# Tuning an antibody against a ribonuclease P protein

The target is the ribonuclease P protein component from Acidobacteriota: MPKSISLRKSQEFRTVYEKGKRLDGHFITVFVSPNHLDCHRLGITASRKVSLRAVDRNRLKRLIRETFRLSEIVVSSTEKRYDWVINVKRSLLKVKLADSLKDFQRLISCLAIEEESKTYQAGQEKP

The starting antibody Fv, numbered sequentially along each chain, is: VH: QVQLQQSGAELVKPGASVKISCKASGYTFTDFDINWVKQRPGKGLEWIGQIDADNGETNYNGKFKGKATLTADKSSSTAYMQFSSLTSEDSAVYFCARSRRGLMKYFDYWGQGTTLTVSS VL: DIQMTQTTSSLSASLGDRVSISCRASQDVYVLLNWYQQKPDGTVKLLIHYAEHLASGVPSRFSGSGFGTDYSLTITNLEQEDIATYFCQQTLNTQTTFGAGTKLEIK

Modelled complex:
Amino acid sequence: MPKSISLRKSQEFRTVYEKGKRLDGHFITVFVSPNHLDCHRLGITASRKVSLRAVDRNRLKRLIRETFRLSEIVVSSTEKRYDWVINVKRSLLKVKLADSLKDFQRLISCLAIEEESKTYQAGQEKP
Amino acid sequence: QVQLQQSGAELVKPGASVKISCKASGYTFTDFDINWVKQRPGKGLEWIGQIDADNGETNYNGKFKGKATLTADKSSSTAYMQFSSLTSEDSAVYFCARSRRGLMKYFDYWGQGTTLTVSS
Amino acid sequence: DIQMTQTTSSLSASLGDRVSISCRASQDVYVLLNWYQQKPDGTVKLLIHYAEHLASGVPSRFSGSGFGTDYSLTITNLEQEDIATYFCQQTLNTQTTFGAGTKLEIK
């Protein structure tokens, strides 16, 4: 992922955690905050609580980067552009790319529907 | 209650033109797109195109470019689809359907359908 | 264009049954898939969008699932009013396409 698309600063992660919406999947937790940019940005957290082994944590981070990249079309279906922080769960250790993709794309669809519902309600007029 | 009310059945000869209307009520017409869908017996559903009800911008299925013309009248909350140079292959039921603007589209409300019969 | 294939054109089942209708895309559609119900009188209604999310007012006995190229619509506790033809639709790009439909009948 190009550096201009990644979250890098601790303050950027903290902003998403504090102000963002939390979406819980089977294998990941996703935090999203509108960024008012023309692109999505991604940060990934794999804590030592998931695995003490750095090789495991690095593998999971690569899996999530691949998941995000392969989901770019669905991510782009949202109306807004977001800063994304993805926290991996221990359950991700036992699954493959297809499972990660399914979990993530389902969460994106939930976000998109929520956007559409708010816009739809705001645009409804009385009879 | 959102409603899309289409004009009645049409019986026409080959080579003729026809204009089918879709009158919207129960919502702000200019906030949504209107889509048109063709259904031939046993052939399923084909998307014809869409029109932005606010600015009149259209997007067509390439199969129907030059065949169908989509227009909208904001003052009457009515969308129109006009066909030219009709053939027997144009005999079908035609639906209008509403969708929200954006990348992802789903047609949440449909008109009742207009049967077009092209008979020589 | 993305082709949507519903290999079963007609399906017969009994009241109370559980049935599933399949839809396959010619390429990954990234859960950008909808299901519609067309009643025998011709009226069309949105059932599901984003592969699994029920439209407003749709009974919970309807559910959608799927990922990638393979999607399904499931109806549990089949009722008489479920007699209809069911269509899938991909909306990955502007050139949206539909499956040919699966007609559900109650025997």

All structures and binding outcomes here are computed predictions, and none comes from an assay.

## The loops along the target's C-terminal helix

The first mutant is heavy Y106H, in CDR3, where the tyrosine hydrogen-bonds to the target's E116. When introduced into this binder, Y106H is predicted to improve binding. The shorter histidine only grazes E116, while heavy R98 loses its packing against target Y120 and light H53 its packing against target C110. These losses don't explain the gain, though they suggest the tyrosine's hydrogen bond is dispensable. This mutant becomes the parent sequence.

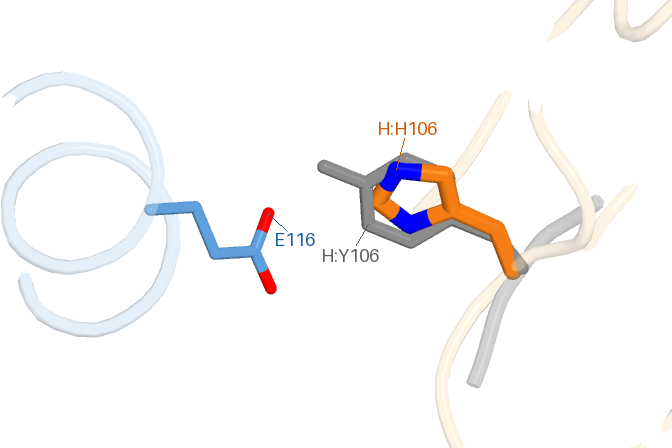
Heavy Y106H beside target E116, with the old side chain in gray, the new one in orange and the target in blue. Here and below, any dashes link polar atoms that lie close in one sampled model; the discussion ignores those that don't recur across predictions.

Next comes light Y30N+Y50P. Y30, in CDR1, rests against the target's V74 and Q105. Y50, in CDR2, lies across target S109, A112, I113 and E116, and hydrogen-bonds to that glutamate. The variant loses much of its predicted affinity, and no reliable complex emerges. Proline has neither tyrosine's broad face nor its hydroxyl, and it constrains the backbone, making it a plausible culprit, although the two effects can't be separated.

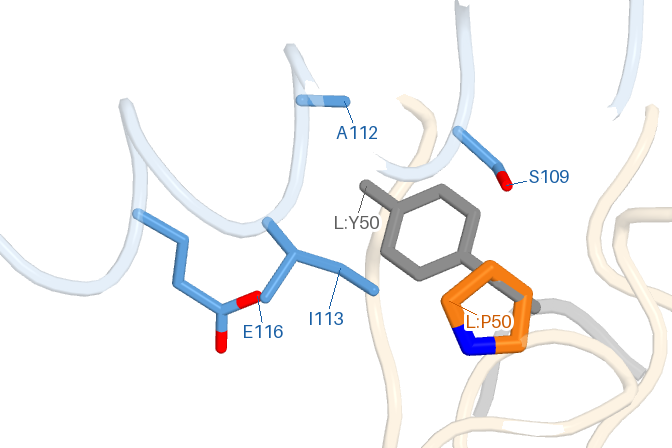
Light Y50P with target S109, A112, I113 and E116.

Heavy Y27R + light L92Y pairs a heavy CDR1 residue that makes no lasting target contact with a light CDR3 leucine that leans on the target's I73. With both introduced, predicted affinity falls sharply. The binder's placement becomes uncertain, so there are no new contacts to interpret. Position 27 often helps support its own loop, which arginine may do poorly, but the added bulk at 92 could also be responsible.

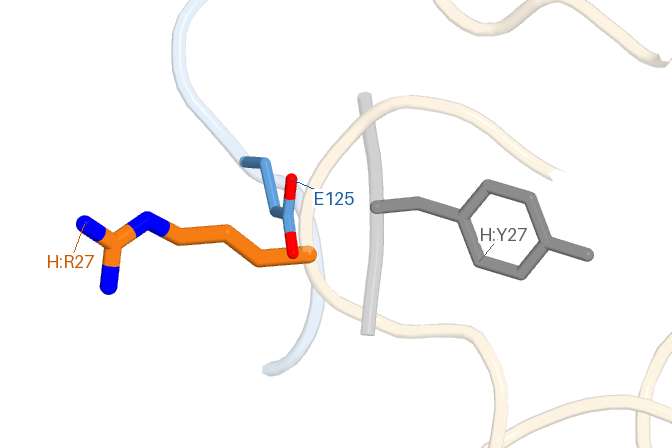
Heavy Y27R near target E125, with the mutant laid onto the parent's pose.

Heavy Y27L+T28I keeps both replacements in CDR1, where Y27 stays clear of the target and T28 just brushes its G123 and E125. The pair has essentially no effect on predicted binding. Neither new side chain holds a contact, though light Y30 now also meets target I73. This loop seems too peripheral for these hydrophobic side chains to help, and the parent sequence stays.

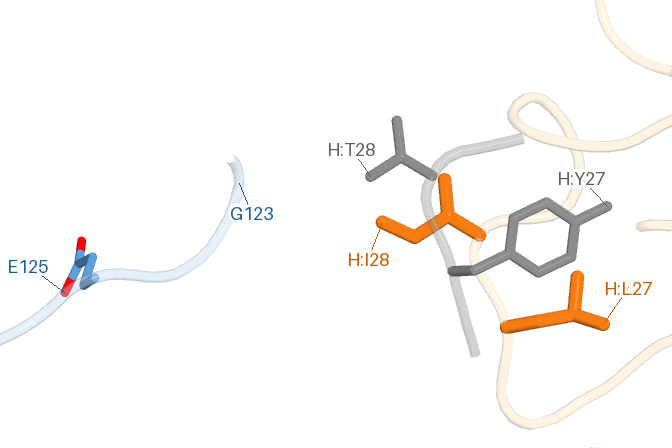
Heavy Y27L+T28I near target G123 and E125.

Heavy T28N + light H53L combines that lightly engaged threonine with a CDR2 histidine that hydrogen-bonds to the target's S109 and sits against I113. This variant is predicted to lose a great deal of affinity, and it has no dependable docked structure. Leucine could offer I113 a greasy surface, but its side chain cannot hydrogen-bond to the serine. That makes H53L the likelier cause, without clearing T28N.

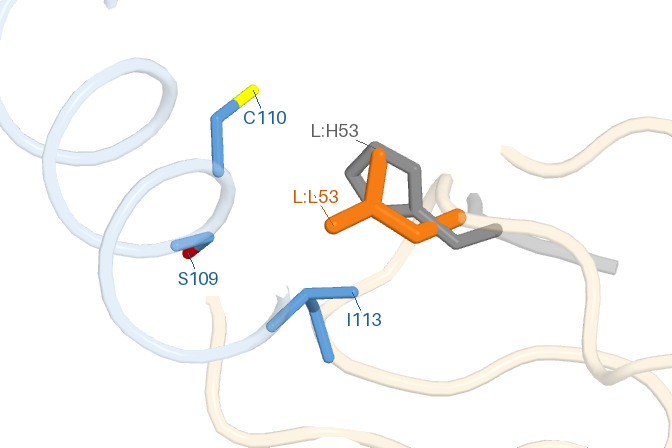
Light H53L with target S109, C110 and I113.

## The two CDR3 loops and their neighbors

Light L92Y now appears alone, replacing the leucine that touches target I73. With the tyrosine introduced, predicted affinity falls. The ring still meets I73, but light Y50 no longer lies against target E116. A larger side chain may nudge the light chain out of its preferred seat. The drop is smaller than with heavy Y27R alongside, which suggests that the arginine carries a cost in that pair.

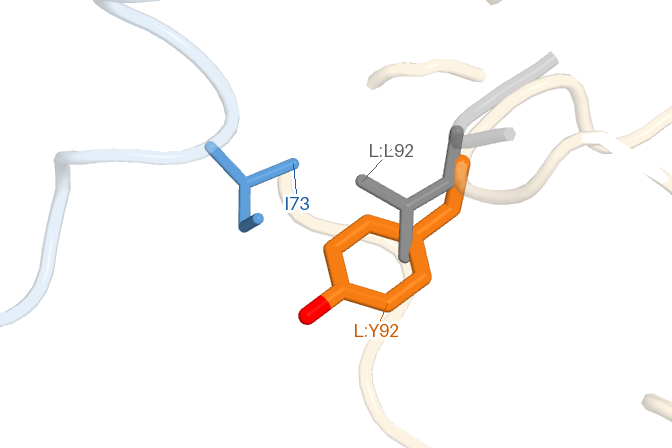
Light L92Y against target I73.

In heavy R100E + light H53I, the CDR3 arginine starts out against the target's E116, and the histidine has its hydrogen bond to S109 and its contact with I113. Together, the replacements severely impair predicted binding, leaving no trustworthy pose. Either could be responsible: glutamate brings a negative charge next to an acidic target residue, and isoleucine gives up the hydrogen bond.

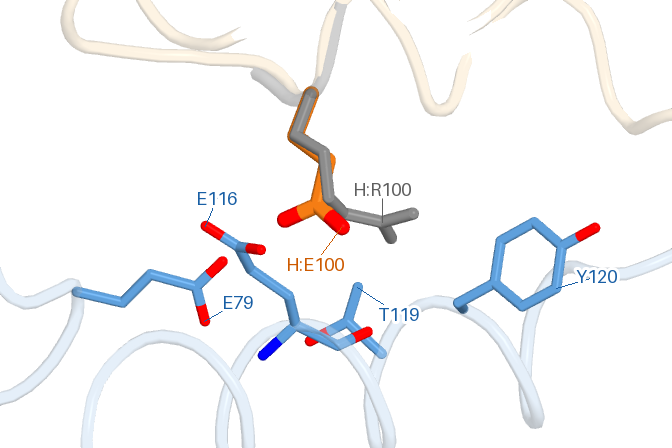
Heavy R100E with target E79, E116, T119 and Y120, with the mutant laid onto the parent's pose.

Heavy L103G+Y109D alters two places in CDR3. L103 rests on the target's S77, while Y109 has no persistent contact with the target. The variant gains predicted affinity. Neither new residue touches the target steadily, so direct contacts offer no explanation. Glycine might let the loop settle differently, or aspartate might suit this arginine- and lysine-rich loop, but neither replacement can be credited alone. Both join Y106H in the parent sequence.

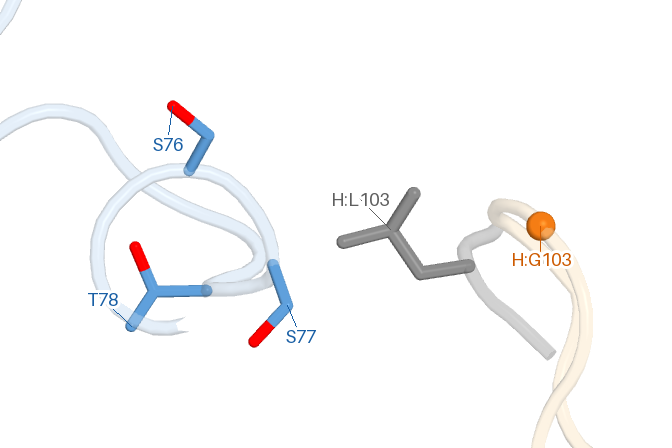
Heavy L103G near target S76, S77 and T78.

Light Y30W+L92W places tryptophans at neighboring sites: Y30 covers the target's I73, V74 and Q105, and L92 shares I73 with it. With the pair introduced, predicted affinity plunges, and the binder finds no convincing position. Two of the largest side chains may be more than the space around I73 can hold.

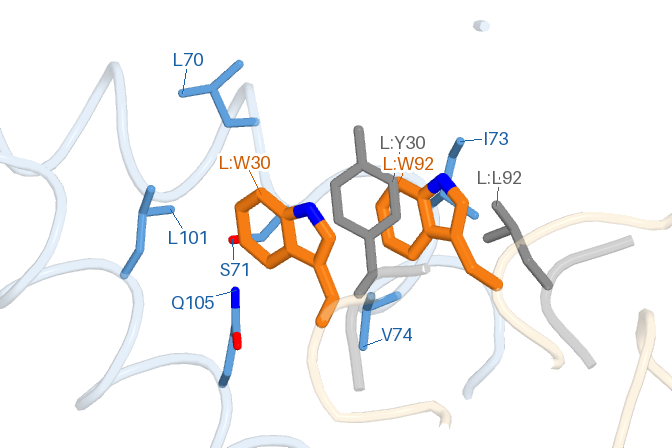
Light Y30W+L92W with target L70, S71, I73, V74, L101 and Q105.

Light L92F swaps the leucine beside target I73 for an aromatic ring with no hydroxyl. This replacement impairs predicted binding, even though the phenylalanine keeps the I73 contact. Since tyrosine also fares worse than leucine here, the hydroxyl is unlikely to be the whole problem. The site appears to prefer a compact, branched side chain to a flat ring.

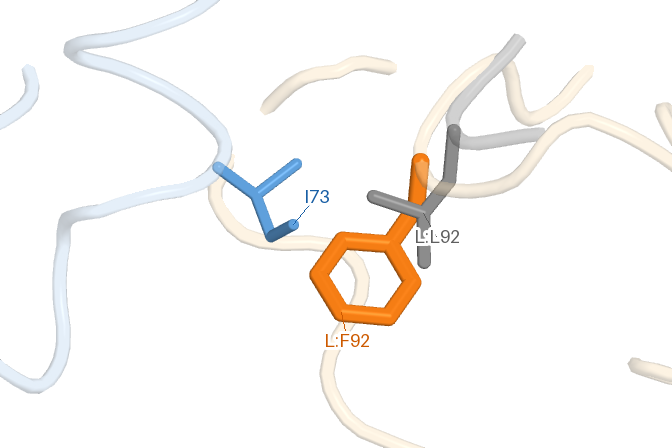
Light L92F against target I73.

## Around the target's L70 to S77 helix

Light Y30I puts an aliphatic residue in place of the tyrosine that spans target I73, V74 and Q105. The variant keeps roughly the same predicted affinity. Isoleucine retains V74 and Q105 but lets go of I73, and elsewhere heavy T28 forms a hydrogen bond to the backbone of target G123. The aromatic ring appears unnecessary, but with no clear gain the parent sequence is unchanged.

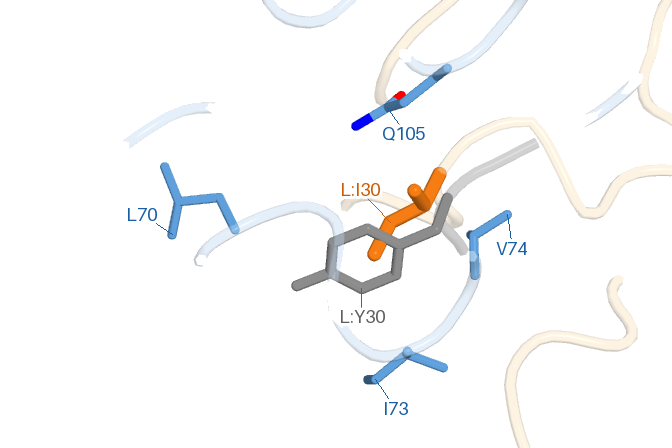
Light Y30I with target L70, I73, V74 and Q105.

Light Y30A cuts the same tyrosine back to a methyl group. With alanine introduced, predicted affinity holds about steady, although the residue now only skims target V74 and Q105. Tyrosine's broad contact apparently brings little net benefit, a reminder that touching the target and contributing to binding are different things. The parent sequence still carries Y30.

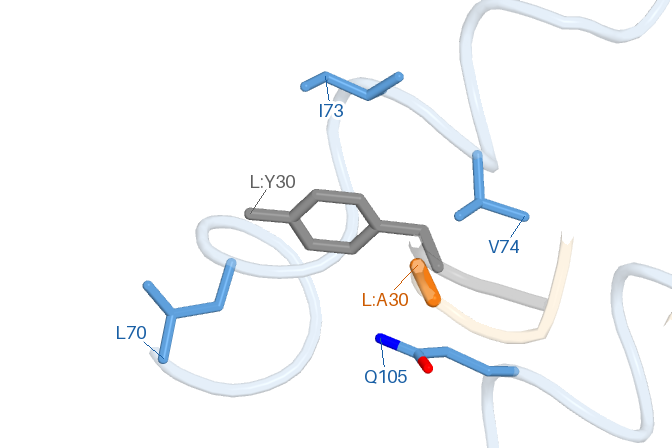
Light Y30A with target L70, I73, V74 and Q105.

Heavy K105F replaces a CDR3 lysine that makes only glancing contact with the target's S77. When introduced into this binder, it greatly impairs predicted binding, and the complex can't be modelled with confidence. So slight a contact hardly accounts for so large a loss. The lysine's charge or flexibility may matter to the loop, or a rigid ring may not fit there.

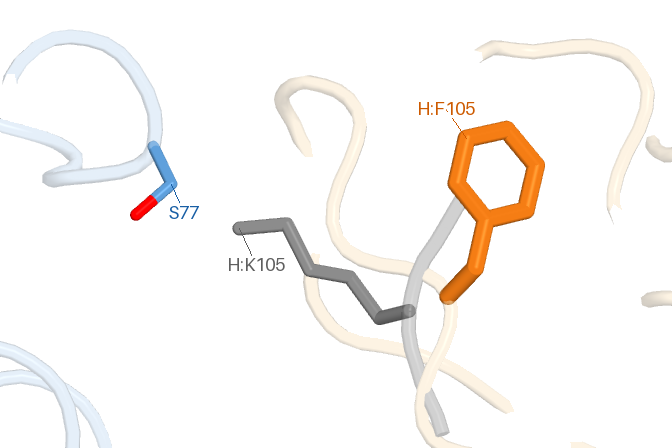
Heavy K105F near target S77.

Light Y30Q offers a flexible, polar side chain where the tyrosine lies over target I73, V74 and Q105. The variant gains substantially in predicted affinity. Glutamine hydrogen-bonds to the target backbone at L70, I73 and V74, and nestles against S71, I73 and V74. Light L32 also gains contact with I73 and light H53 regains C110, while light Y50 loses its packing against E116.

The likely advantage is an amide that can both donate and accept hydrogen bonds, on a side chain long enough to reach the helix backbone. Isoleucine and alanine have no such group, and tyrosine's rigid ring may hold its hydroxyl in the wrong place. Y30Q enters the parent sequence.

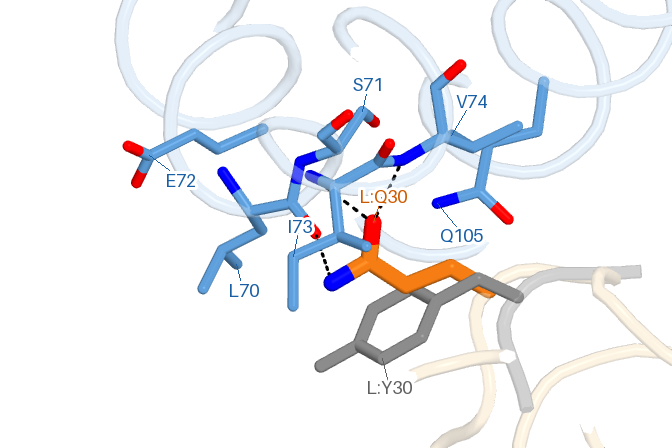
Light Y30Q with target L70, S71, E72, I73, V74 and Q105.

## Light CDR2 and the S109 to E116 surface

Light H53D changes the histidine that hydrogen-bonds to target S109 and now fits against both C110 and I113. With aspartate introduced, predicted affinity drops steeply and no pose is well supported. Aspartate could accept a hydrogen bond, but it is shorter and would bring a charge against a largely nonpolar patch. Taken with the leucine and isoleucine mutants, each of which had a second replacement, this suggests that the site needs histidine's combination of polarity and a flat ring.

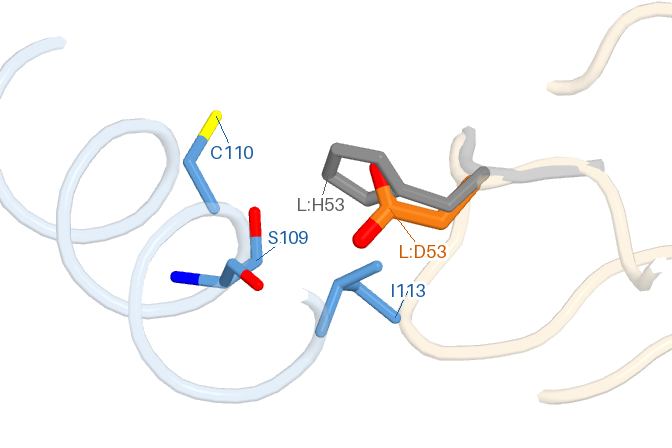
Light H53D with target S109, C110 and I113, with the mutant laid onto the parent's pose.

In heavy G26L + light Y50S, the CDR1 glycine only just reaches the target's Q124, whereas the tyrosine covers S109, A112 and I113 and hydrogen-bonds to E116. The pair strongly impairs predicted binding. The leucine finds no stable contact, and the serine keeps just a faint touch on S109. Heavy K105 also loses a hydrogen bond to the backbone of target S77, though light F67 picks up target A98. Losing the tyrosine's coverage is the most likely cause, but replacing glycine could also strain the heavy loop.

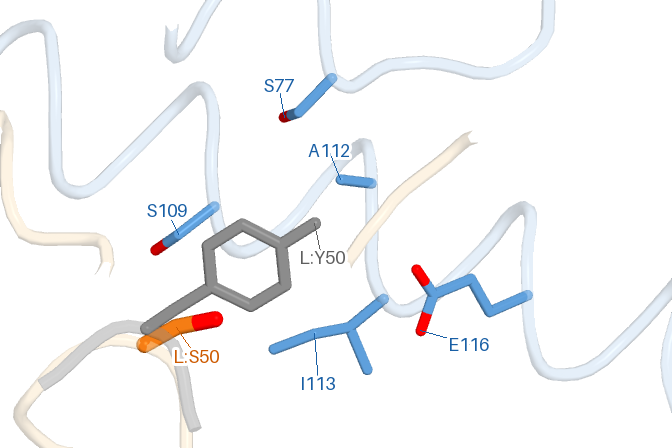
Light Y50S with target S77, S109, A112, I113 and E116.

Heavy K105T + light H49Y changes the lysine that lies against target S77 and hydrogen-bonds to its backbone, along with a framework histidine that touches target I113. This variant loses heavily in predicted affinity, and its position on the target is unresolved. Threonine is probably too short to do the lysine's job, and tyrosine may crowd I113. Either or both could be behind the loss.

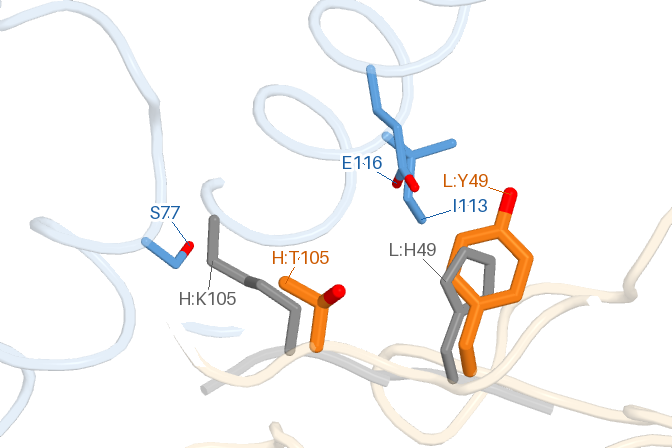
Light H49Y + heavy K105T with target S77, I113 and E116.

## The whole interface

The best design carries heavy L103G+Y106H+Y109D and light Y30Q. It is predicted to bind far better than the starting antibody, with a confidently modelled interface.

Its sequence is: VH: QVQLQQSGAELVKPGASVKISCKASGYTFTDFDINWVKQRPGKGLEWIGQIDADNGETNYNGKFKGKATLTADKSSSTAYMQFSSLTSEDSAVYFCARSRRGGMKHFDDWGQGTTLTVSS VL: DIQMTQTTSSLSASLGDRVSISCRASQDVQVLLNWYQQKPDGTVKLLIHYAEHLASGVPSRFSGSGFGTDYSLTITNLEQEDIATYFCQQTLNTQTTFGAGTKLEIK

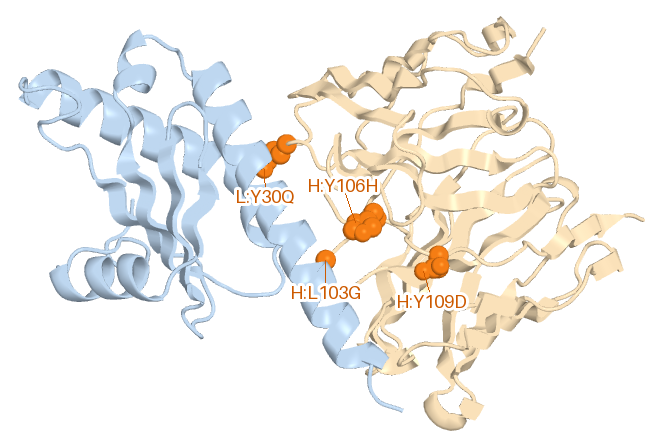
The final complex, with the target in pale blue, the binder in pale orange and the side chains that differ from the start as orange spheres.

The predictions favor a binder whose light chain bridges two target helices. At the target's L70 to V74 stretch, they favor glutamine at light 30, reaching the backbone with its amide, while leucines at light 32 and 92 cover I73. Hydrophobic contact alone at position 30 brings no predicted gain over tyrosine.

On the longer helix, they favor keeping light H53, with its polar ring against S109, C110 and I113. Light Y50 and H49 also look worth keeping around I113, though they were only changed in pairs. Light E52 against target R106 and light F67 against L101 and K102 extend this surface, but remain untested.

From the heavy chain, the predictions favor long, basic side chains in CDR3: K105 at the backbone of target S77 and, less certainly, R100, which in the final model forms a salt bridge with E79 and hydrogen-bonds to the backbone of E116. They also favor histidine over tyrosine at 106, and G103 and D109 as a pair, for reasons the contacts leave open.

The choices to avoid are aromatic rings at light 92, aspartate at light 53 and phenylalanine at heavy 105. Shrinking light Y50, making light 53 purely hydrophobic or reversing the charge at heavy 100 also looks risky, on the weaker evidence of double mutants.